The target was a DUF1120 domain-containing protein from Chromobacterium.

Target sequence: MKYKSLLLVLGVAFSGVSQLASANSADLLITGKLVPPSCTPTLSGGAVIDYGDIQVSELGTNAATTLEDRKVSLTVTCLEDTALGIRITDARSESKPLLITEIPMPTNPAGSHAVAFSNNQTMGLGNDVAMGKLGVWWLRMEFGKLKATNKANDEVGETGKLLYSINNGVSWGETTTTPLDPHYGGNNVTTFAIKGKATNTPAVATVHEFPMVVAAALNIKGRLNVKDDTKLDGKGTFTIYYQ

Starting binder sequence: GIKAKYDKENQRLTVILPDGKKFFILAPELQNYVVEPEDVEVKKYEENLYIITVFGFKYAAQPDLN

Predicted structure:
Amino acid sequence: MKYKSLLLVLGVAFSGVSQLASANSADLLITGKLVPPSCTPTLSGGAVIDYGDIQVSELGTNAATTLEDRKVSLTVTCLEDTALGIRITDARSESKPLLITEIPMPTNPAGSHAVAFSNNQTMGLGNDVAMGKLGVWWLRMEFGKLKATNKANDEVGETGKLLYSINNGVSWGETTTTPLDPHYGGNNVTTFAIKGKATNTPAVATVHEFPMVVAAALNIKGRLNVKDDTKLDGKGTFTIYYQ
Amino acid sequence: GIKAKYDKENQRLTVILPDGKKFFILAPELQNYVVEPEDVEVKKYEENLYIITVFGFKYAAQPDLN
Repeated sequence: MKYKSLLLVLGVAFSGVSQLASANSADLLITGKLVPPSCTPTLSGGAVIDYGDIQVSELGTNAATTLEDRKVSLTVTCLEDTALGIRITDARSESKPLLITEIPMPTNPAGSHAVAFSNNQTMGLGNDVAMGKLGVWWLRMEFGKLKATNKANDEVGETGKLLYSINNGVSWGETTTTPLDPHYGGNNVTTFAIKGKATNTPAVATVHEFPMVVAAALNIKGRLNVKDDTKLDGKGTFTIYYQ
Repeated sequence: GIKAKYDKENQRLTVILPDGKKFFILAPELQNYVVEPEDVEVKKYEENLYIITVFGFKYAAQPDLN
């Protein structure tokens, strides 16, 4: 036995030392959560443009028939201030008649602002029962109504300015092209963004508003087989691209 | 006169009219061309619709908003 019987008494006093040893350090936890960007796209009018009944007697014999413009607005709403762009892709691209060779678009813009005359601008409207290509639709941006609002409710977009990127957001340029070129050089996809206050830089916002005008043209009678009611079947997919 | 410049990196044609109207056009077809102001024809169709022709390629655009 150790001469420490006196230390055993001190050891009892040092029972508090064992308690002090268990209390002589403290942990600090550093925690949090990395959260990816989260935005929701919403299209006005229930995401539907409906031209209703169009009489076959109204179709042109020599030139495509332009339909009345329709407004649609895409609103992208984010949980936090986010830099983003949008892409627009044609879910009916196989039905798209090629301009010049498959649909004779009017040679001058007639009544409709900025009639499409490039295959980079147009999207398909589906087929008739005999696989005739019904027509094309396209979009123009209402530049003066572009709006980006941050979480603090500041307008952070530069009025009337749209950016585009052909390299997936690596670099941006201003565009005034109308109608929009949702794709270019065949199979490439253009990314569009509302310009922020800095040069060639997308706005950083929780609300991004892209007001647009939809326009369409129907093929000539001689290229269609419309014996029964035939539905226009255009579809555009709006995709968020995060910066 | 008309000012014109093609940016190959962005595939963008910039056109500036004598009255100061500006146009910025995605024009991938022009990548292998040297664009001079003399190559550019601009026709106003409506207040917010201009047709710009360069080497037979046609582009529709509106003026940049001030």

All structures and binding effects described here were computed, and would need to be confirmed by experiment.

## Trial 1: F24I

The substitution F24I, in the binder's third strand, was predicted to weaken binding greatly. In the starting design, F24 lay against target residues E174, T175 and T176, and its backbone was hydrogen bonded to T176. With isoleucine, the binder could not be placed reliably on the target. Isoleucine is hydrophobic but shorter and branched near the backbone, so it probably could not cover this loop as a flat ring did. The starting design remained the running best.

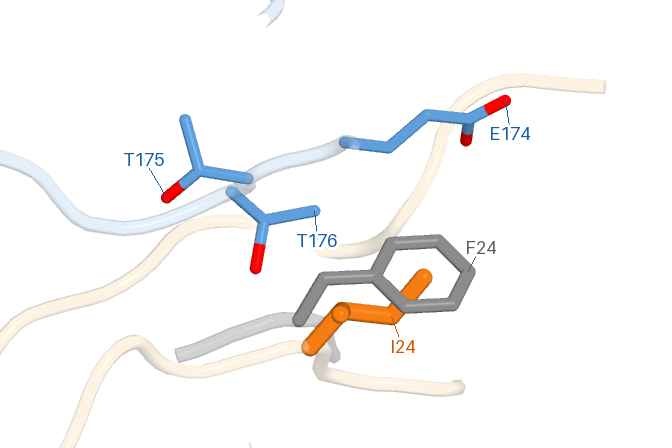
F24I is shown beside target E174, T175 and T176, with the old side chain in gray, the new one in orange and the target's residues in blue. The close-ups each come from a single predicted structure, whose polar contacts are dashed; the discussion ignores those that don't recur across predictions.

## Trial 2: L65E

Near the binder's C terminus, L65E was predicted to be deleterious. The leucine had reached from its loop to F143, on a target helix, whereas the glutamate found no lasting partner. A carboxylate is a poor match for a nonpolar ring, and the loss of this hydrophobic contact was the likely cost. Leucine was retained.

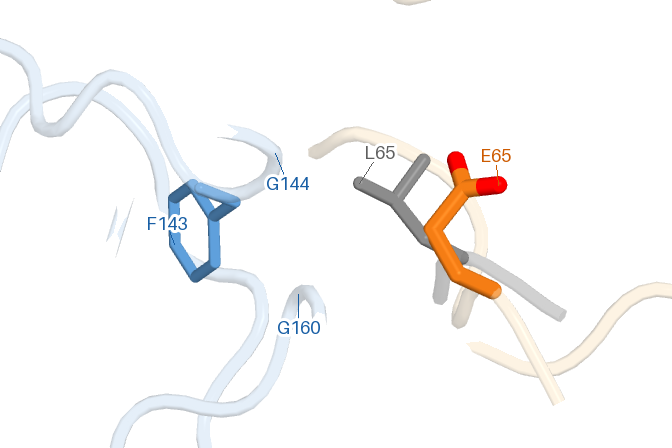
L65E is shown with target F143, G144 and G160.

## Trial 3: Q62E

Q62E, in the same binder loop, was predicted to strengthen binding. The glutamine had rested against target F143 while its backbone formed hydrogen bonds with target T176. Glutamate preserved these interactions and also reached target T178. Binder A60 came to pack against T178 as well, while binder F24 lost its packing against T176 but kept its hydrogen bonds there.

Glutamine and glutamate are almost identical in shape, and no salt bridge appeared, so the gain may have come from a closer fit around target T178. The Q62E design became the running best.

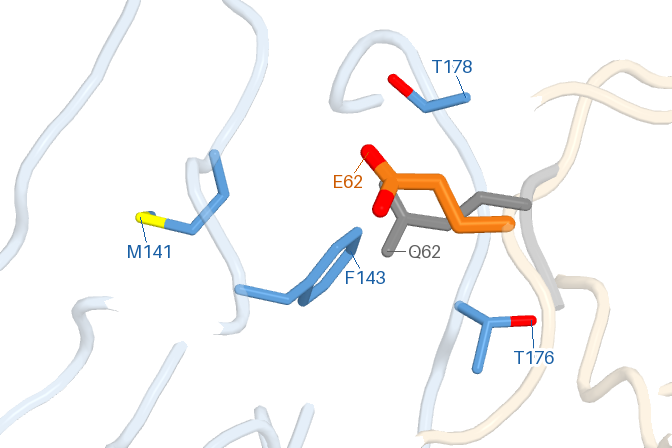
Q62E is shown among target M141, F143, T176 and T178.

## Trial 4: Q11W

In the binder's second strand, Q11W was predicted to be strongly deleterious. The glutamine had contacted target I166. Tryptophan touched both I166 and target Y184, while binder L26 lost its contact with I166. The bulky indole may have crowded a patch that L26 already occupied, although the contacts alone did not explain so large a penalty. The substitution was dropped.

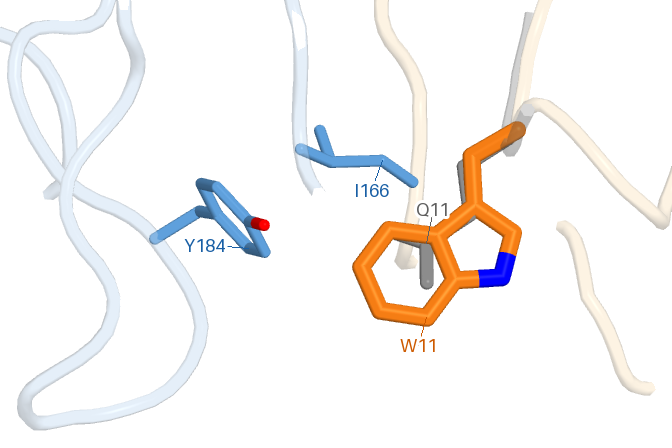
Q11W is shown next to target I166 and Y184.

## Trial 5: F24Q

Binding was predicted to weaken sharply with F24Q. In the running best, the binder's phenylalanine covered target E174 and T175, beside the backbone pairing with T176. The glutamine variant gave no dependable model of the complex. An amide might seem suited to such polar neighbors, but glutamate and threonine also present carbon surfaces, which a rigid ring probably covered better. F24 stayed.

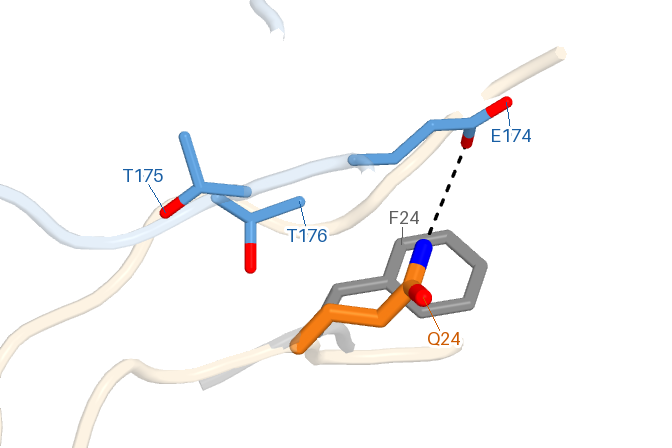
F24Q is shown against target E174, T175 and T176.

## Trial 6: D64F

D64F, in the binder's C-terminal loop, was predicted to weaken binding. The aspartate had occupied a mixed electrostatic setting, forming a salt bridge with target K161 while lying near the negative charge of target E174. Phenylalanine removed both the attraction and the repulsion, and instead lay against target K161, E174 and T176. A large nonpolar ring may have screened those groups from water without offering them polar partners. The running best was unchanged.

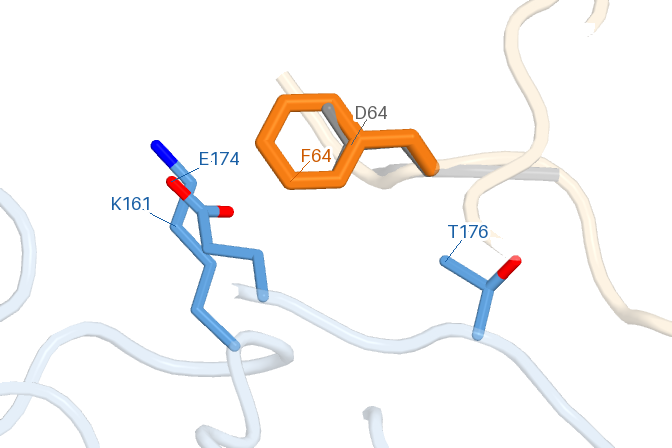
D64F is shown with target K161, E174 and T176.

## Trial 7: A61L

A61L, in the binder's sixth strand, was predicted to be highly deleterious. The alanine had only grazed target T176, T177 and T178, yet the leucine variant had no well-defined binding mode. Position 61 sat between binder A60 and E62, whose backbones were hydrogen bonded to target T178 and T176, respectively. A larger side chain plausibly could not fit without disturbing this close approach of the two chains. Alanine was kept.

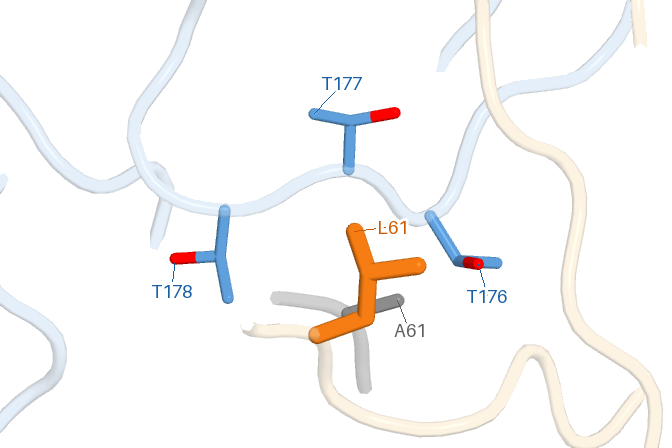
A61L is shown laid onto the earlier design's pose, near target T176, T177 and T178.

## Trial 8: I25P

The third-strand substitution I25P was predicted to weaken binding severely. The isoleucine had made only marginal contact with target T177, and with proline the arrangement of the complex became uncertain. The cause probably lay in the backbone: proline lacks an amide hydrogen and fits poorly within a regular strand. A distortion here could have displaced binder F24 and L26, whose backbones bonded to target T176 and T177. The substitution was not carried forward.

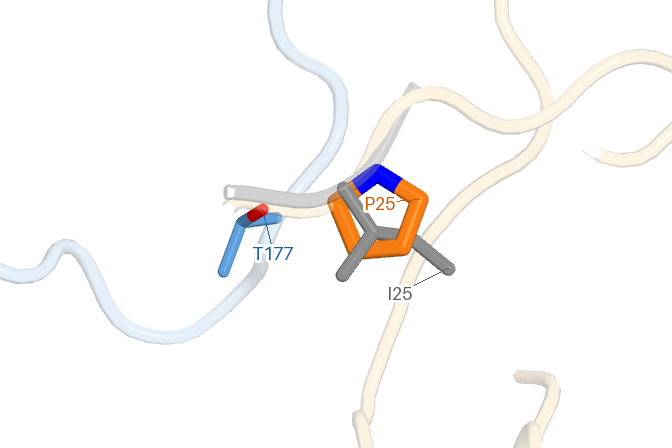
I25P is shown superimposed on the earlier design's pose, beside target T177.

## Trial 9: F24T

F24T was predicted to have a large deleterious effect. Where the binder's ring had spanned target E174 and T175, no contacts could be assigned with confidence to the threonine. Threonine is generally comfortable in strands, so a preference for strand geometry appeared insufficient at this position. Like isoleucine, it lacked the reach and broad face of phenylalanine, which was retained.

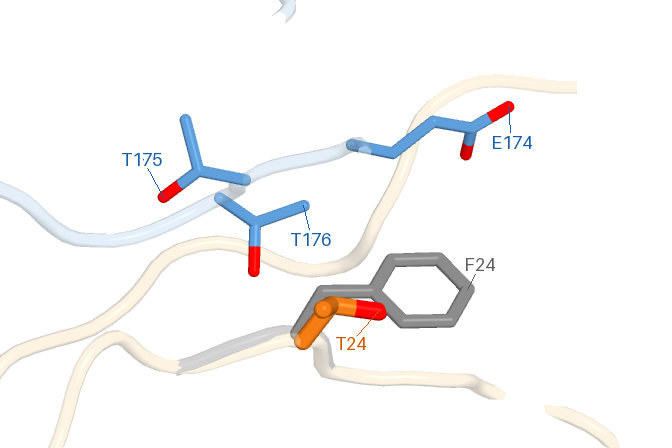
F24T is shown laid onto the earlier design's pose, with target E174, T175 and T176.

## Trial 10: F24N

With F24N, binding was predicted to be far weaker than for the running best. The phenylalanine's contacts with target E174 through T176 gave way to a complex that could not be modelled reliably. Asparagine has a planar group at the same distance from the backbone as the phenyl ring, but that group is small and polar. Planarity alone therefore seemed unable to replace the aromatic surface, and the variant was set aside.

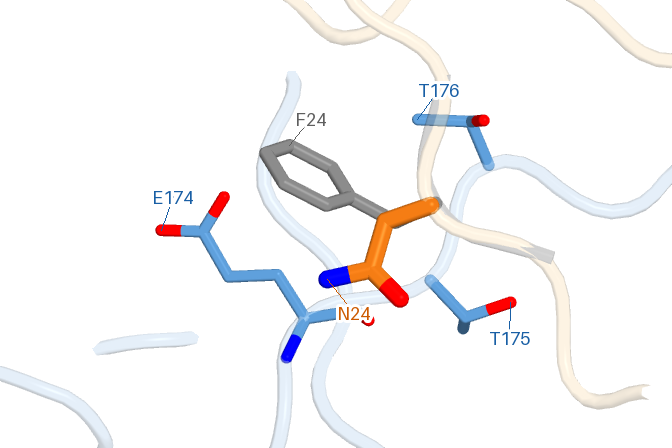
F24N is shown overlaid on the earlier design's pose, alongside target E174, T175 and T176.

## Trial 11: E62F

The loop substitution E62F was predicted to be severely deleterious. The binder's glutamate had fitted against target F143 and T178, with its backbone paired to target T176. Phenylalanine might in principle have stacked with F143, but no trustworthy bound arrangement emerged. Since glutamine and glutamate were both accommodated, the site seemed to favor a slender, flexible, polar side chain over a rigid ring. E62 remained in the running best.

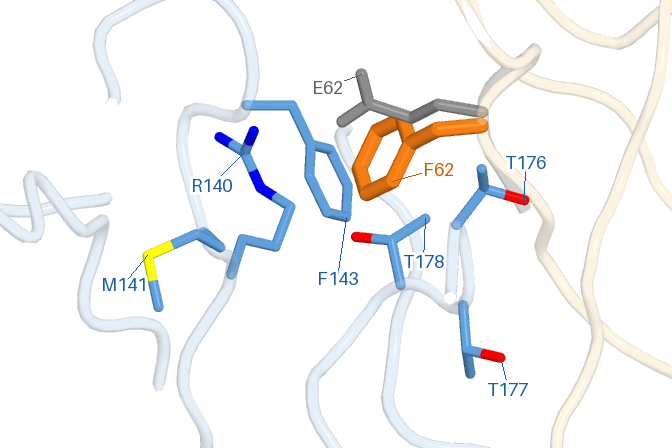
E62F is shown laid onto the earlier design's pose, among target residues including M141, F143, T176 and T178.

## Trial 12: F23T

F23T, in the binder's third strand, was predicted to weaken binding by a wide margin. F23 had scarcely brushed target T176, yet the threonine variant could not be positioned with any certainty. Direct contacts did not account for this result. Because neighboring side chains in a strand point in opposite directions, F23 may have supported the binder's own fold while F24 faced the target. Phenylalanine was kept.

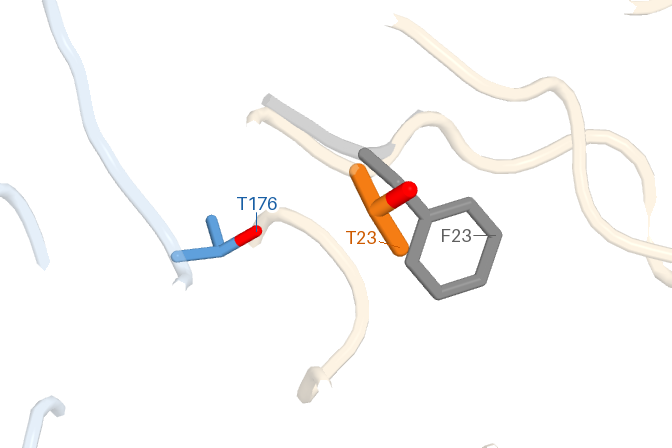
F23T is shown near target T176.

## Trial 13: L49M

In the binder's fifth strand, L49M was predicted to be deleterious. Leucine and methionine both contacted target A114, although elsewhere binder L26 lost its contact with target I166. These differences offered no clear explanation. One possibility was that compact, branched leucine fitted the target loop better than the more flexible methionine, despite their similar hydrophobicity. The running best still carried Q62E alone.

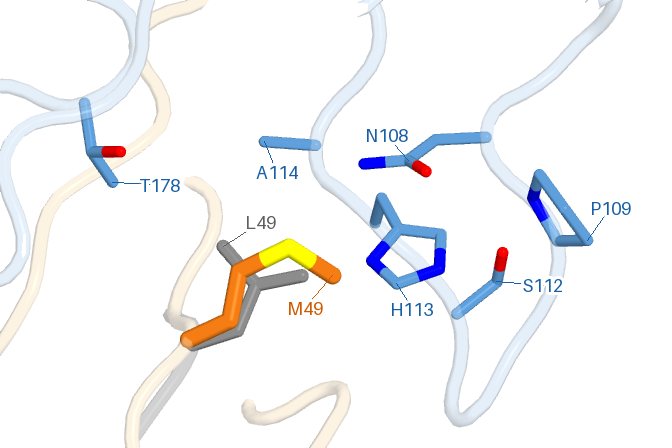
L49M is shown with target residues including P109, S112, H113 and A114.

## Trial 14: D64A

D64A, in the binder's C-terminal loop, was predicted to be beneficial. Alanine gave up the salt bridge to target K161, ended the close approach of like charges at target E174, and only skimmed E174 and T176. Elsewhere, binder L26 exchanged its contact with target I166 for one with target Y184.

The aspartate's repulsion and the cost of shedding its water may have outweighed its salt bridge. D64F had removed the same charge with the opposite outcome, which suggested that the replacement also needed to be small. The Q62E/D64A design became the running best.

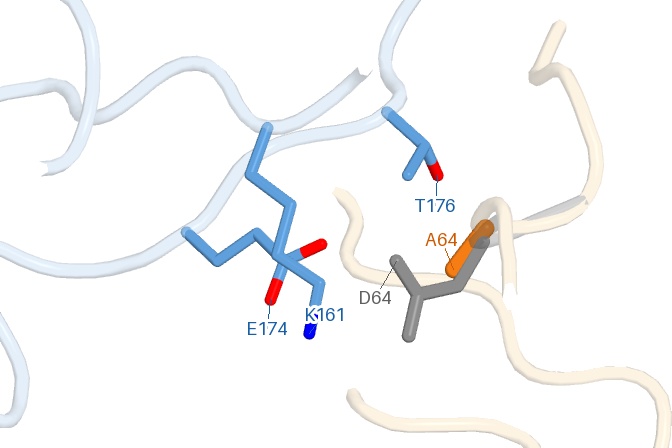
D64A is shown beside target K161, E174 and T176.

## Trial 15: F24K

The substitution F24K was predicted to weaken binding greatly. Like the binder's phenylalanine, the lysine lay along target E174 and T175 and maintained the backbone pairing with T176. It even added a salt bridge to E174 and a hydrogen bond from its backbone to T175, while binder E46 and L49 gained contacts with target S112 and A114, respectively.

Nothing in these contacts explained the loss. An exposed salt bridge often yields little net energy, and a flexible, charged chain was probably a poor substitute for the ring, as every other replacement here had been. F24 was retained.

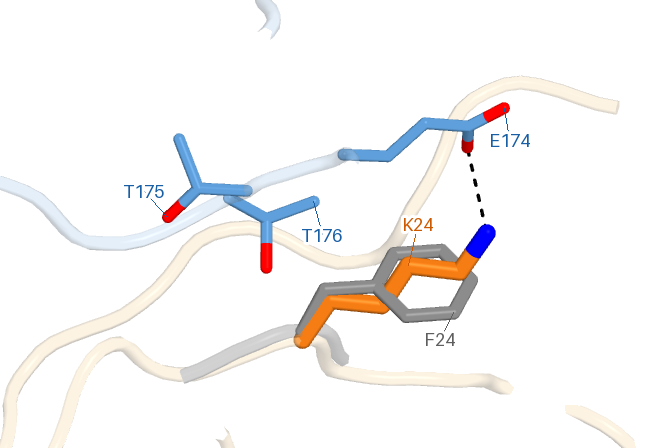
F24K is shown with target E174, T175 and T176.

## Trial 16: N10L

N10L, in the loop before the binder's second strand, was predicted to strengthen binding. The asparagine had formed a hydrogen bond with target S171, and its backbone another with target Y164. Leucine kept the bond to Y164 and traded the one to S171 for packing against target W172 and G173. Covering this surface plausibly repaid the loss of a hydrogen bond for which water could compete.

Elsewhere, the backbone of binder F24 gained a hydrogen bond to target T175, binder E46 and L49 met target S112 and A114, and binder K58 lost contact with target F117. Similar gains had accompanied F24K, so the leucine's own packing was the likelier cause. N10L was carried forward.

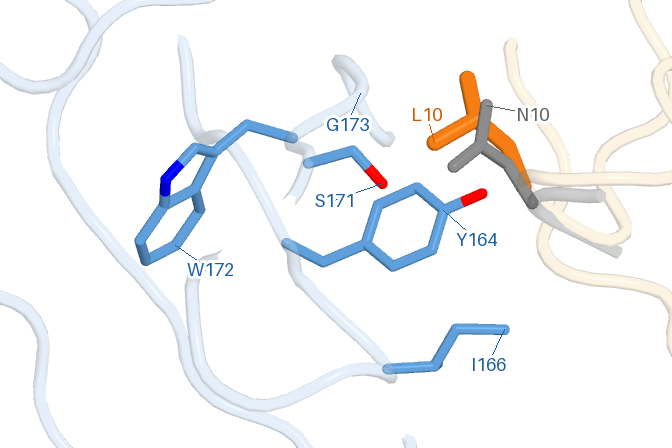
N10L is shown among target Y164, I166, S171, W172 and G173.

## What the predictions favored

The best design overall carried N10L/Q62E/D64A. It was predicted to bind far more strongly than the starting design, and its interface was modelled with confidence.

Final binder sequence: GIKAKYDKELQRLTVILPDGKKFFILAPELQNYVVEPEDVEVKKYEENLYIITVFGFKYAAEPALN

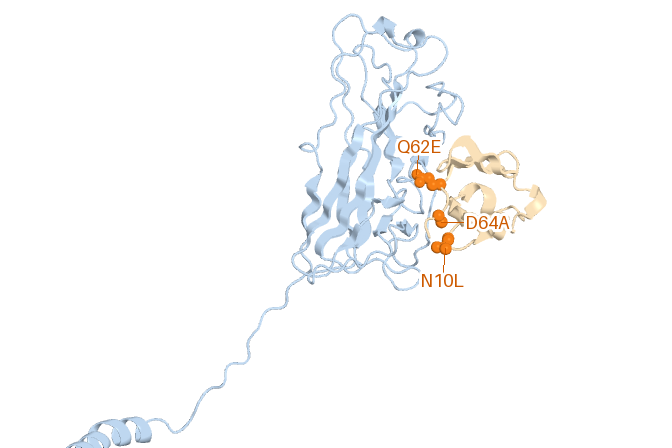
The whole final complex is shown with the target in pale blue, the binder in pale orange and the side chains of N10L/Q62E/D64A as orange spheres.

The predictions favored a binder that held the target loop from E174 to T178 through hydrogen bonds from the backbones of binder residues 24, 26, 60 and 62. Position 24 was best served by phenylalanine, although no other aromatic residue was tried. Glutamate was preferred at 62, against target F143 and T178, and small side chains were preferred at 61 and 64.

Around this center, the models favored leucine at binder position 10 against target W172 and G173, at 49 against target P109, H113 and A114, and at 65 against target F143. Binder R12, L26 and P28 together covered target Y164 and Y184, but were never varied.

The changes to avoid in the binder, according to the predictions, were aliphatic, polar or charged replacements for F24, bulky residues at 11, 61, 62 or 64, and a negative charge at 65. The models also favored preserving F23 and I25, which hardly met the target but probably kept the binding strand in shape.